Antibody Fv Substitutions Against the Bacterial Ribosomal Protein uL18

The target is the large ribosomal subunit protein uL18 from Bacteria.

Target sequence: MAQNVRKRRWLRRKKKTAKKLRASERTRLVVYRSSKHMYAQLVDSASGRTITSLSTRSPSIRAGLKSTKDVTAARRVGEAIAQLALERDIREVDFNRNGFVFTGRVQAVADGAREGGLRF

Starting antibody Fv, VH then VL: VH: QVQLVQSGAEVKKPGASVKVSCRASGYTFTQQYMSWVRQAPGQGLEWMGWIYPKFDFDDYSQKLQGRVTMTTDTSTNTVYMELRTLQSDDTAVYYCARLLNDVTGSGYDLSLDVWGQGTTVTVSS VL: DVVMTQSPLSLPVTLGQPASISCRSSQSLVNDYGYNNLNWFQQGPGQSPRRLIYKASNRASGVPDRFSGSGSGTDFTLKISRVEAEDVGVYYCMQGLQYPLTFGGGTKVEIK

Predicted starting complex, target first:
């Protein structure tokens, strides 16, 4: 009886604390995958405002690419968004896969961002 | 207050194309996804894909890839869904539905909160 | 793809009595942030679907409190505490965890 009440109370506290930390502590790196492009966005998680963004549509990202829809293009997006983050003194992010399965191009964005210096 | 109003019923022959419109009002059109869902007679719901006007990004269910295209007109807050090479089993009611995707707070929560009235597309010889 | 399985397929109910609909997913619907991305929709005869429940247990705006959602992980339930005549129709669950979005096969609720 007492152990069940204590466990329920602990689980309630843990869930509330984790939610609060995610909502308040880190810039969110959000990915968007379409059939032809990748898009990455830095979002202030508290306000929801976009800090910056870029995609495979950007000329600087597209230059020298054979395709905008492969893992090489996605990795370049990750590397570039990391550079933009570091320029703003953002070193730690919360990676948000945004409902996309964490494989292929989505994973490549994450890999590129980590290689570019972001921690998550 | 949020409304999605769709174009009227269509009758098509096999091999033709259909283009259904969905006009949105009551919210900031460019900041929310739009999805399409179809329902064959007496059947359940089948998700077709999404478009995000903010980035003009689109993606489709694997079953329909290559036959469906979604586009937007931001001056009229309208999404179009075009389905090509129609077959008899494409006969269905086609719904547009606003796809919520809140990337703040709870991270993401993919939900279809507002639905259009539906557009009946009949494909028959 | 996440497979959604509903039961029962048909649910004849008596006015004023409770009803319960089950939805099971082929994988956990808990997202990376700890929320269950499970939705319930109601489709009345000849009508468009209407959202009833999101995040497994939150009622959408304007949905009567006789509707409640529960469950976690892979097993979810929609309950109607006292069925009313306007509750007839087909009920669908849908997972919002990942693309492609997938629906259960539906549960037809009718007054017997």
């Amino acid at each position: 009886m007492a152990q069940n009440v204590r466990k329920r109370r602990w689980l309630r506290r843990k869930k509330k604390t984790a939610k609060k930390l995610r909502a308040s502590e880190r810039t969110r790196l959000v990915v968007y995958r379409s059939s032809k492009h990748m898009y990455a966005q830095l979002v202030d998680s508290a306000s929801g405002r976009t800090i910056t963004s870029l995609s495979t549509r950007s000329p600087s990202i597209r230059a020298g690419l054979k395709s905008t829809k492969d893992v090489t293009a996605a990795r370049r997006v990750g590397e570039a968004i990391a550079q933009l983050a570091l320029e703003r003194d953002i070193r730690e992010v919360d990676f948000n896969r945004n409902g996309f399965v964490f494989t292929g191009r989505v994973q490549a964005v994450a890999d590129g961002a980590r290689e570019g210096g972001l921690r998550f | 207050q949020v409304q999605l109003v769709q174009s009227g019923a269509e009758v098509k022959k096999p091999g033709a194309s259909v283009k259904v419109s969905c006009r949105a009002s009551g919210y900031t059109f460019t900041q929310q996804y739009m999805s399409w869902v179809r329902q064959a007679p007496g059947q359940g719901l089948e998700w077709m894909g999404w478009i995000y006007p903010k980035f003009d990004f689109d993606d489709y269910s694997q079953k329909l890839q290559g036959r469906v295209t979604m586009t937007t007109d931001t001056s009229t807050n309208t999404v179009y869904m075009e389905l090509r090479t129609l077959q008899s089993d494409d006969t269905a009611v086609y719904y547009c539905a606003r796809l919520l995707n809140d990337v703040t707070g709870s991270g993401y929560d993919l939900s279809l909160d507002v639905w259009g009235q539906g557009t009946t597309v009949t494909v028959s010889s | 793809d996440v497979v959604m399985t509903q039961s029962p397929l048909s649910l004849p109910v008596t006015l004023g009595q409770p009803a319960s609909i089950s939805c099971r997913s082929s994988q956990s619907l808990v997202n990376d942030y700890g929320y269950n991305n499970l939705n319930w929709f109601q489709q009345g005869p000849g009508q468009s679907p209407r959202r009833l429940i999101y995040k497994a247990s939150n009622r959408a705006s304007g949905v009567p409190d006789r509707f409640s959602g529960s469950g976690s992980g892979t097993d979810f339930t929609l309950k109607i505490s006292r069925v009313e005549a306007e509750d007839v129709g087909v009920y669908y669950c849908m997972q919002g965890l990942q693309y492609p979005l997938t629906f259960g096969g539906g549960t037809k609720v009718e007054i017997k």

Residues are numbered sequentially along each chain. Every structure and every effect described here is computed by a structure prediction model, and none has been confirmed by experiment.

1. The first mutant carries one substitution in CDR-H3 of the starting antibody, VH D102Q. Does exchanging this acidic side chain for a neutral amide help or hurt?

Result: D102Q is predicted to weaken binding severely, so the parent sequence stays as it was. VH Asp102 has no steady contact with the target in the parent model, and the mutant is not placed reliably enough for new contacts to be read. The contacts therefore do not explain the drop. One possible inference is that losing a negative charge matters beside a target rich in arginine and lysine.

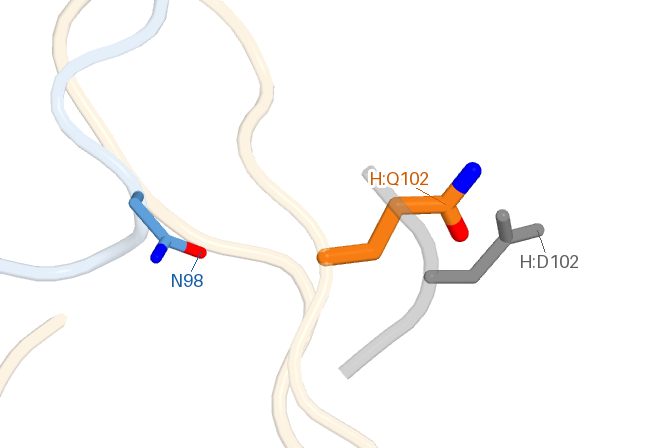
Close-up of VH D102Q laid onto the earlier pose, with the old side chain gray, the new one orange and target Asn98 blue. In every panel, a dashed line is a polar contact in that particular model; the text follows the consensus of the predictions, so the two can differ.

2. The next mutant combines four substitutions: F57V and D58Y in CDR-H2, L110E in CDR-H3, and VL Y35M in CDR-L1. Can the interface absorb all four?

Result: The mutant scores far below the parent sequence in computed binding, and none of the four is kept. In the parent, VH Phe57 packs against target Tyr32, Ser34, His37, Tyr39 and Arg57, while VH Asp58 pairs backbone to backbone with target Ser35. VL Tyr35 packs on target Lys19 and hydrogen-bonds to it; VH Leu110 makes only slight contact with target Gly99. The model gives no dependable replacement contacts. Methionine cannot offer tyrosine's hydroxyl to Lys19, which may contribute, but the four effects cannot be separated.

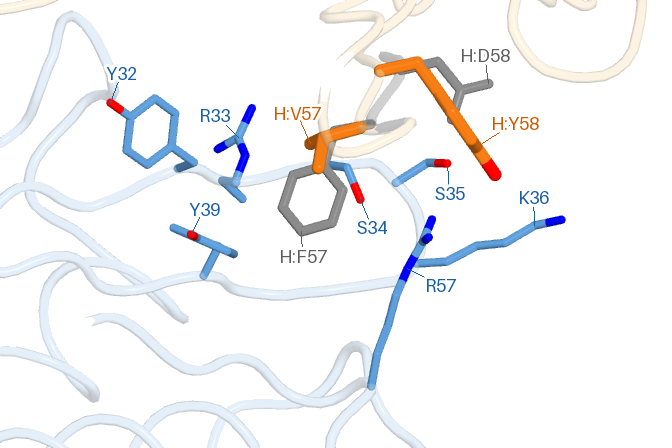
Close-up of VH F57V and D58Y laid onto the earlier pose, near target Tyr32, Ser34, Ser35, Tyr39 and Arg57.

3. This mutant changes two residues in CDR-H2, F55L and F57P, and two in CDR-H3, G107S and Y108T. What happens when both loops change together?

Result: Computed binding goes down sharply, and the parent sequence is retained. VH Phe55 starts out packed on target Tyr32 and Tyr39, with its backbone hydrogen-bonded to Arg57, next to the broad packing of VH Phe57. The backbone of VH Gly107 bonds to target Asn96, and VH Tyr108 bonds to Arg97 and packs along Arg97, Asn98 and Gly99. The mutant's own placement is too uncertain to show which contacts survive. Losing three aromatic side chains at once plausibly costs packing, though no single change can be blamed.

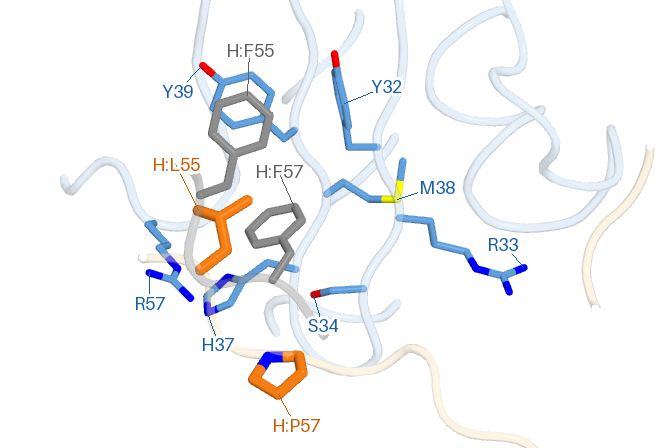
Close-up of VH F55L and F57P laid onto the earlier pose, near target Tyr32, Ser34, His37, Tyr39 and Arg57.

4. Here the mutant carries Y33I in CDR-H1, F55L and F57V in CDR-H2, and Y108G in CDR-H3. Can smaller side chains replace four aromatic ones?

Result: The combination is predicted to destabilize the complex strongly, and it is not carried forward. VH Tyr33 packs on target Tyr32 in the parent, joining the contacts of Phe55, Phe57 and Tyr108 described above. No trustworthy arrangement emerges for the mutant. The likeliest inference is a combined loss of aromatic surface, which leaves open whether any one of these positions truly needs an aromatic residue.

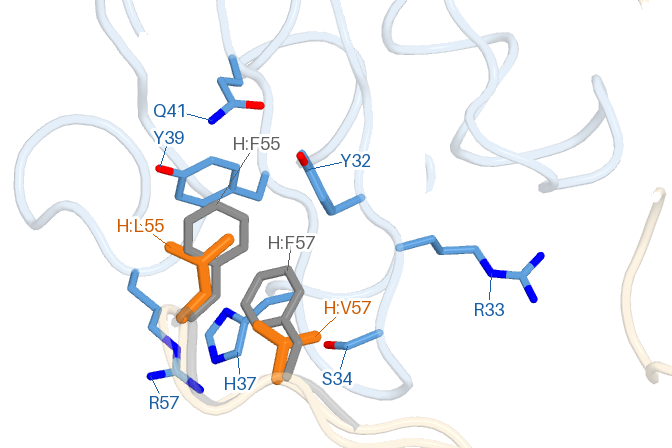
Close-up of VH F55L and F57V laid onto the earlier pose, near target Tyr32, His37, Tyr39, Gln41 and Arg57.

5. A single substitution follows in CDR-H2: VH Y52I. Does this position need its aromatic ring?

Result: Computed binding is essentially unchanged, and the parent sequence remains the reference. VH Tyr52 packs on target Tyr32, and so does its isoleucine replacement. Elsewhere, VH Asp56 gains a salt bridge with target Arg57, while Asp59 loses one with Arg33, Asp58 loses its backbone pairing with Ser35, and Tyr108 no longer packs on Arg97. A nonpolar side chain seems able to cover Tyr32 without a ring, with gains and losses elsewhere roughly balancing.

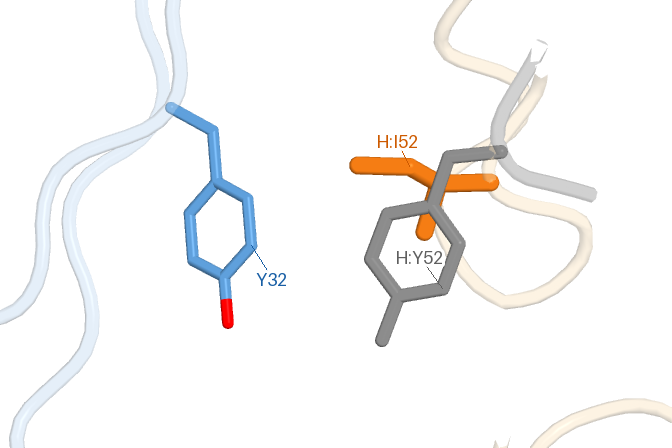
Close-up of VH Y52I beside target Tyr32.

6. The mutant now tests VH N101S in CDR-H3. Will a shorter polar side chain do the work of asparagine?

Result: N101S is predicted to weaken binding by a large margin, so asparagine stays. VH Asn101 hydrogen-bonds to target Asn98 in the parent, and the mutant model is too unsettled to show whether serine keeps that bond. Serine is still polar but smaller and lacks the amide, so a lost or poorer bond to Asn98 is a reasonable inference.

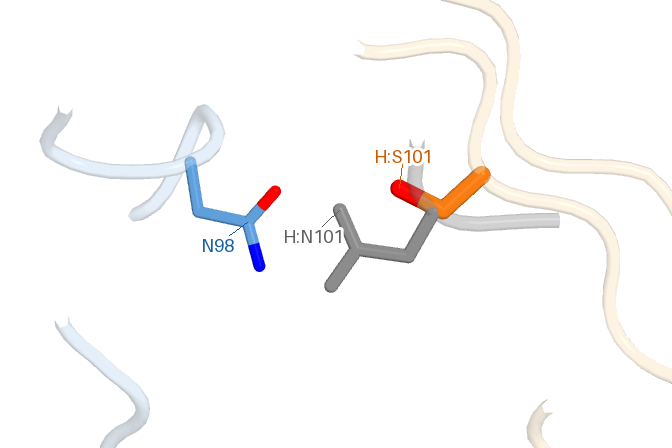
Close-up of VH N101S beside target Asn98.

7. Position 57 of CDR-H2 is now changed alone, with VH F57N. Can a polar amide take the place of phenylalanine?

Result: The mutant falls far below the parent sequence in computed binding and is dropped. VH Phe57 packs across target Tyr32, Ser34, His37, Tyr39 and Arg57; with asparagine, the antibody has no firmly predicted position. A polar side chain probably suits this partly aromatic surface poorly.

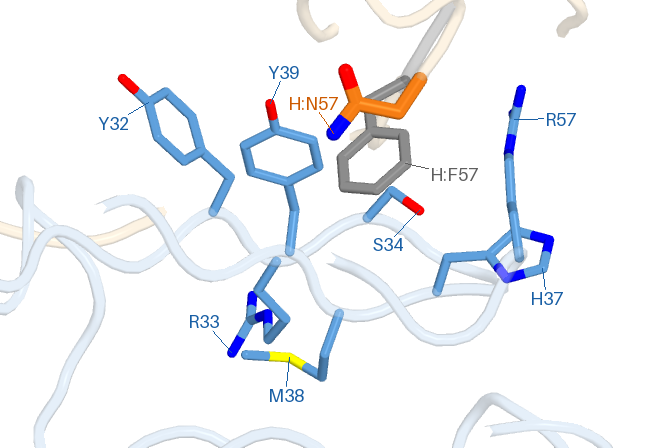
Close-up of VH F57N laid onto the earlier pose, near target Tyr32, Ser34, His37, Tyr39 and Arg57.

8. The same position receives a different residue, VH F57A. Is a small nonpolar side chain any better suited?

Result: F57A is predicted to strengthen binding and becomes the new parent sequence. VH Ala57 keeps packing only on target Tyr39. Around it, the backbone of VH Phe55 gains a hydrogen bond to Tyr39, and VH Asp56 packs on Arg57 and forms a salt bridge with it, while the Asp59 bridge to Arg33 disappears. The new contacts may repay the lost packing. Set beside F57N, this suggests that position 57 tolerates small size better than added polarity.

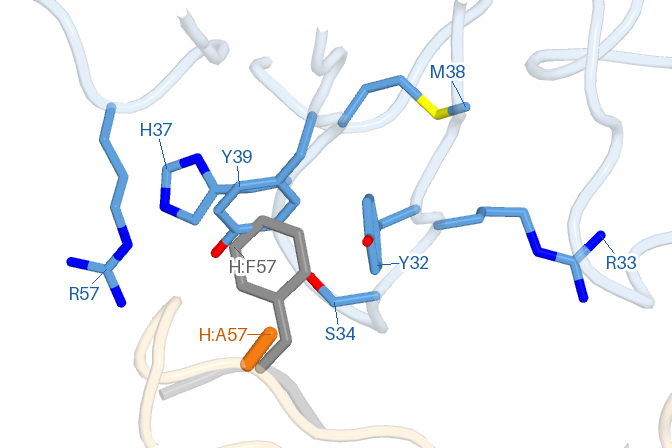
Close-up of VH F57A near target Tyr32, Ser34, His37, Tyr39 and Arg57.

9. Built on the Ala57 parent, this mutant adds VH Y52A and D58S in CDR-H2, VH Y108S in CDR-H3, and VL Y99H in CDR-L3. Does further trimming continue to pay?

Result: The mutant is predicted to bind far more weakly, and the Ala57 parent is kept. There, VH Tyr52 packs on target Tyr32, Asp58 pairs with the Ser35 backbone, and Tyr108 bonds to Arg97 while packing on Asn98 and Gly99. VL Tyr99 packs on Gly99 and Phe100 and pairs with Gly99 through the backbone. No reliable contacts can be read from the mutant. Lost packing on both chains is a plausible cause, but the culprit cannot be isolated.

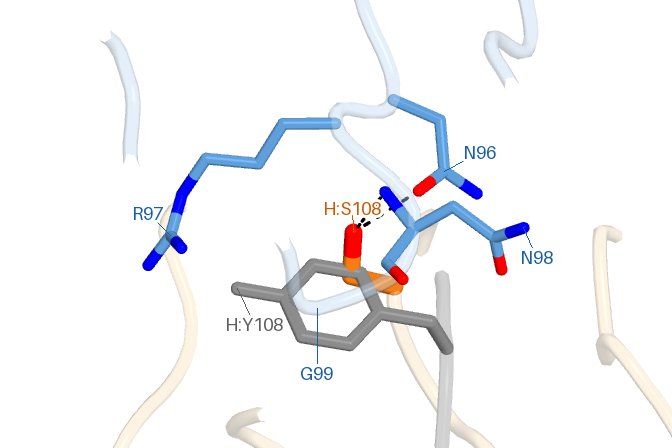
Close-up of VH Y108S near target Asn96, Arg97, Asn98 and Gly99.

10. Next comes one substitution in CDR-H1, VH Y33M. What does a flexible, nonpolar side chain do here?

Result: Y33M is predicted to stabilize the complex, and methionine joins Ala57 in the parent sequence. Surprisingly, the visible contact shrinks: VH Tyr33 packs on target Tyr32, whereas Met33 only grazes it. The listed contacts do not explain the gain. They show only that an aromatic ring is not required here.

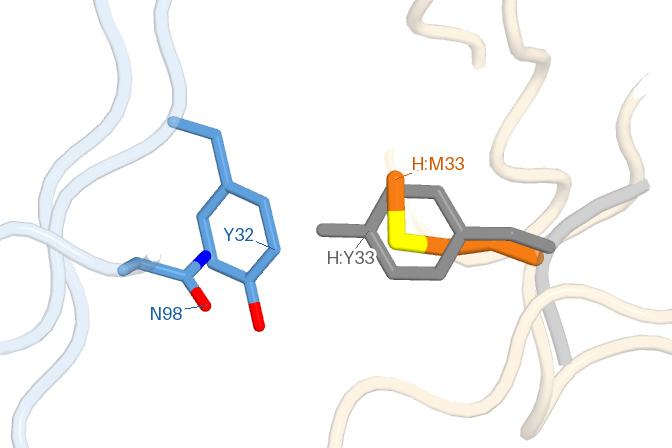
Close-up of VH Y33M near target Tyr32 and Asn98.

11. The mutant combines VH D58S and D59E in CDR-H2, VH T104A in CDR-H3, and VL Y99I in CDR-L3. Can these positions change together?

Result: Computed binding drops steeply, and the parent sequence is unchanged. In that parent, VH Asp59 packs on target Ser34 and Ser35 and its side chain bonds to the Ser35 backbone, while Asp58 lies only lightly against the same serines. The backbone of VH Thr104 bonds to Arg28, and VL Tyr99 covers Gly99 and Phe100. The mutant's pose is unresolved. Isoleucine loses the tyrosine ring and glutamate is longer than aspartate; either could matter, but neither is tested alone.

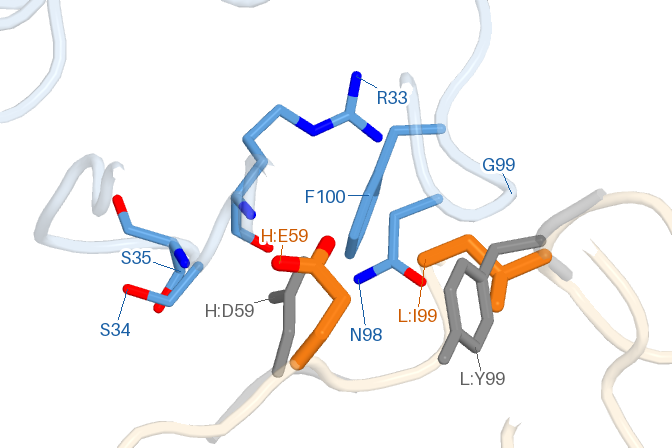
Close-up of VH D59E and VL Y99I laid onto the earlier pose, near target Arg33, Ser34, Ser35, Gly99 and Phe100.

12. Four VH substitutions arrive together: Y52V and F55L in CDR-H2, and G107N and Y108G in CDR-H3. Can this set succeed with two more aromatic residues removed from CDR-H2 and one from CDR-H3?

Result: This mutant scores above its parent in computed binding, and all four substitutions are carried forward. VH Val52 still packs on target Tyr32, and Leu55 still packs on Tyr32, Tyr39 and Gln41, losing only Ser53. VH Asn107 pairs with the Arg97 backbone and packs on that residue, while Gly108 pairs with the Gly99 backbone in place of tyrosine's side-chain contacts. Bonds from Val103 and Thr104 to Arg28 are lost. The new backbone pairing may compensate for lost aromatic packing, but credit belongs to the set as a whole.

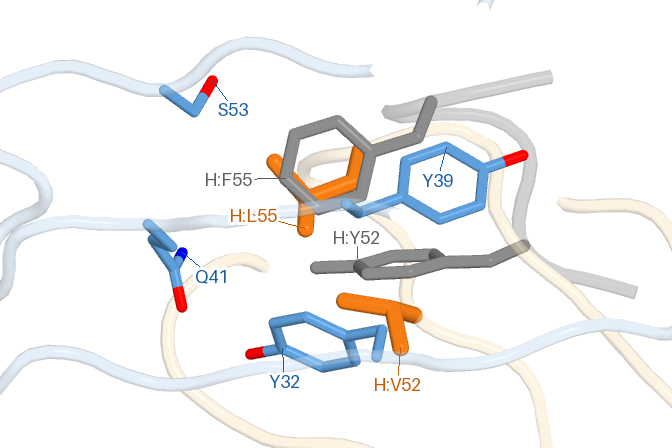
Close-up of VH Y52V and F55L near target Tyr32, Tyr39, Gln41 and Ser53.

13. The new parent receives VH A57V and D59E in CDR-H2, VH T104S in CDR-H3, and VL Q98W in CDR-L3. Are these mostly modest changes harmless?

Result: They are predicted to weaken binding greatly, so all four are discarded. VH Ala57 packs on target Tyr39, Asp59 packs on Ser34 and bonds to the Ser35 backbone, and VL Gln98 packs on Val101; Thr104 has no steady contact. The model cannot place the mutant with confidence. Extra bulk at VH 57, VH 59 or VL 98 may disturb a close fit, but the responsible change remains unknown.

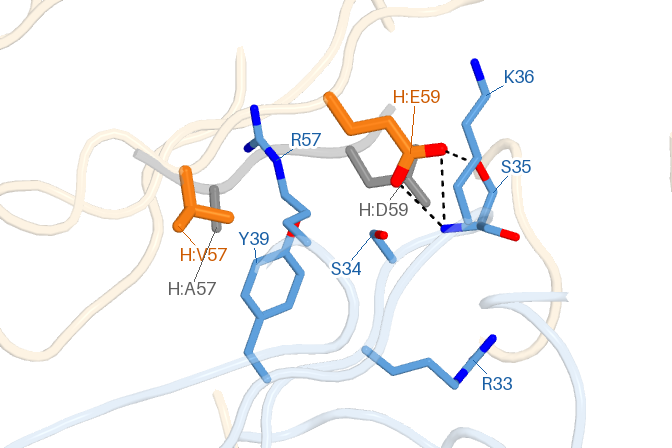
Close-up of VH A57V and D59E near target Arg33, Ser34, Ser35, Tyr39 and Arg57.

14. One CDR-H2 substitution is tested alone: VH K54P. Does a long, charged side chain matter at this position?

Result: K54P is predicted to destabilize the complex strongly, and lysine is retained. VH Lys54 packs on target Thr50, whereas Pro54 only brushes Gln41 and Thr50. VH Gln31 gains a side-chain bond to the Ser47 backbone, evidently without making up the difference. Proline's shorter, rigid side chain probably reaches Thr50 less well, although that small loss does not fully account for so large a drop.

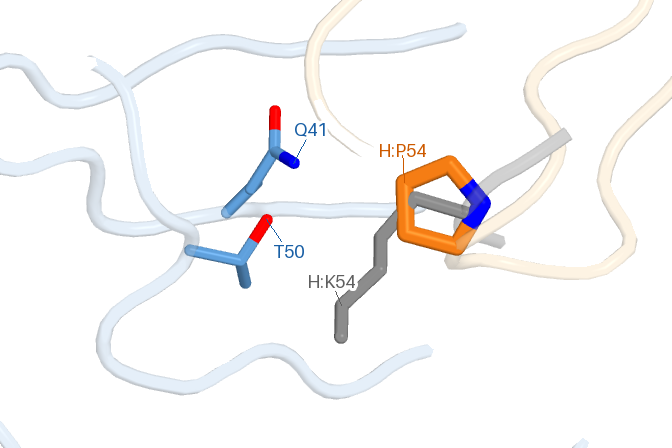
Close-up of VH K54P near target Gln41 and Thr50.

15. The last mutant carries VH T104G in CDR-H3. Does removing this side chain change anything?

Result: Computed binding stays about level, and the substitution is not adopted. Neither VH Thr104 nor Gly104 makes steady contact with the target, which fits the small effect. VH Asn107 gains packing and a hydrogen bond with target Asn96, but with no clear predicted benefit.

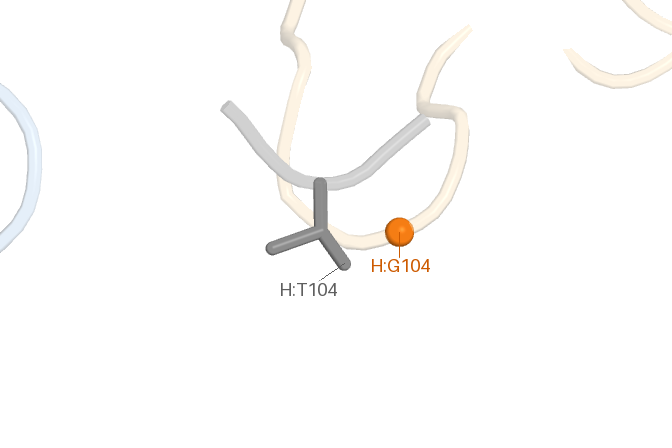
Close-up of VH T104G, with the old binder laid onto the new pose and no target residue close enough to be drawn.

The best design overall is the mutant from paragraph 12, predicted to bind far better than the starting antibody. It carries VH Y33M, Y52V, F55L, F57A, G107N and Y108G, with VL unchanged.

Final antibody Fv, VH then VL: VH: QVQLVQSGAEVKKPGASVKVSCRASGYTFTQQMMSWVRQAPGQGLEWMGWIVPKLDADDYSQKLQGRVTMTTDTSTNTVYMELRTLQSDDTAVYYCARLLNDVTGSNGDLSLDVWGQGTTVTVSS VL: DVVMTQSPLSLPVTLGQPASISCRSSQSLVNDYGYNNLNWFQQGPGQSPRRLIYKASNRASGVPDRFSGSGSGTDFTLKISRVEAEDVGVYYCMQGLQYPLTFGGGTKVEIK

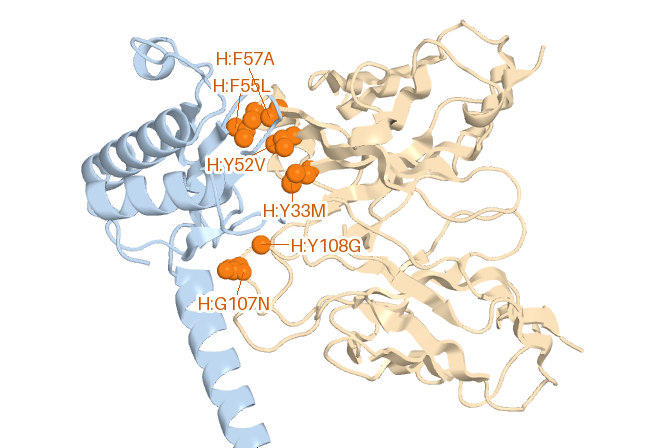
The whole final complex, with the target pale blue, the binder pale orange and the side chains that differ from the start shown as orange spheres.

What does this target want from a binder? The predictions favor a compact, nonpolar patch from CDR-H1 and CDR-H2 against target Tyr32 and Tyr39. Methionine at VH 33 and alanine at VH 57 each help when tested alone, while asparagine at 57 is strongly disfavored. Valine at 57 appears only in losing combinations, so its own effect is unknown. At VH 52, isoleucine matches tyrosine, and valine works within the winning set. Leucine at VH 55 belongs to that set too, but also to two failed ones, so its value may depend on its neighbors.

Around the patch, polar and charged residues matter. Lysine at VH 54 is favored over proline beside Thr50. Asparagine at VH 101 is favored over serine beside Asn98, and aspartate at VH 102 over glutamine; in the final model Asp102 forms a salt bridge with target Arg28. VH Asp56 and Asp109 likewise pair with Arg57 and Arg97, which suits a basic target. VH Asp59 is best kept with caution, since glutamate there fails only in company.

Along target Arg97 to Phe100, the final model relies on backbone pairing from VH Asn107 and Gly108 and on packing by VL Tyr99. Glycine at VH 108 also appears in a failed set, so it is not a remedy by itself. VH 104 tolerates glycine and offers little to gain. Above all, the predictions advise against polar replacement at VH 57, loss of the VH 101 amide or the VH 102 charge, and proline at VH 54. Changes bundled across several contact positions usually fail here, and they rarely reveal why.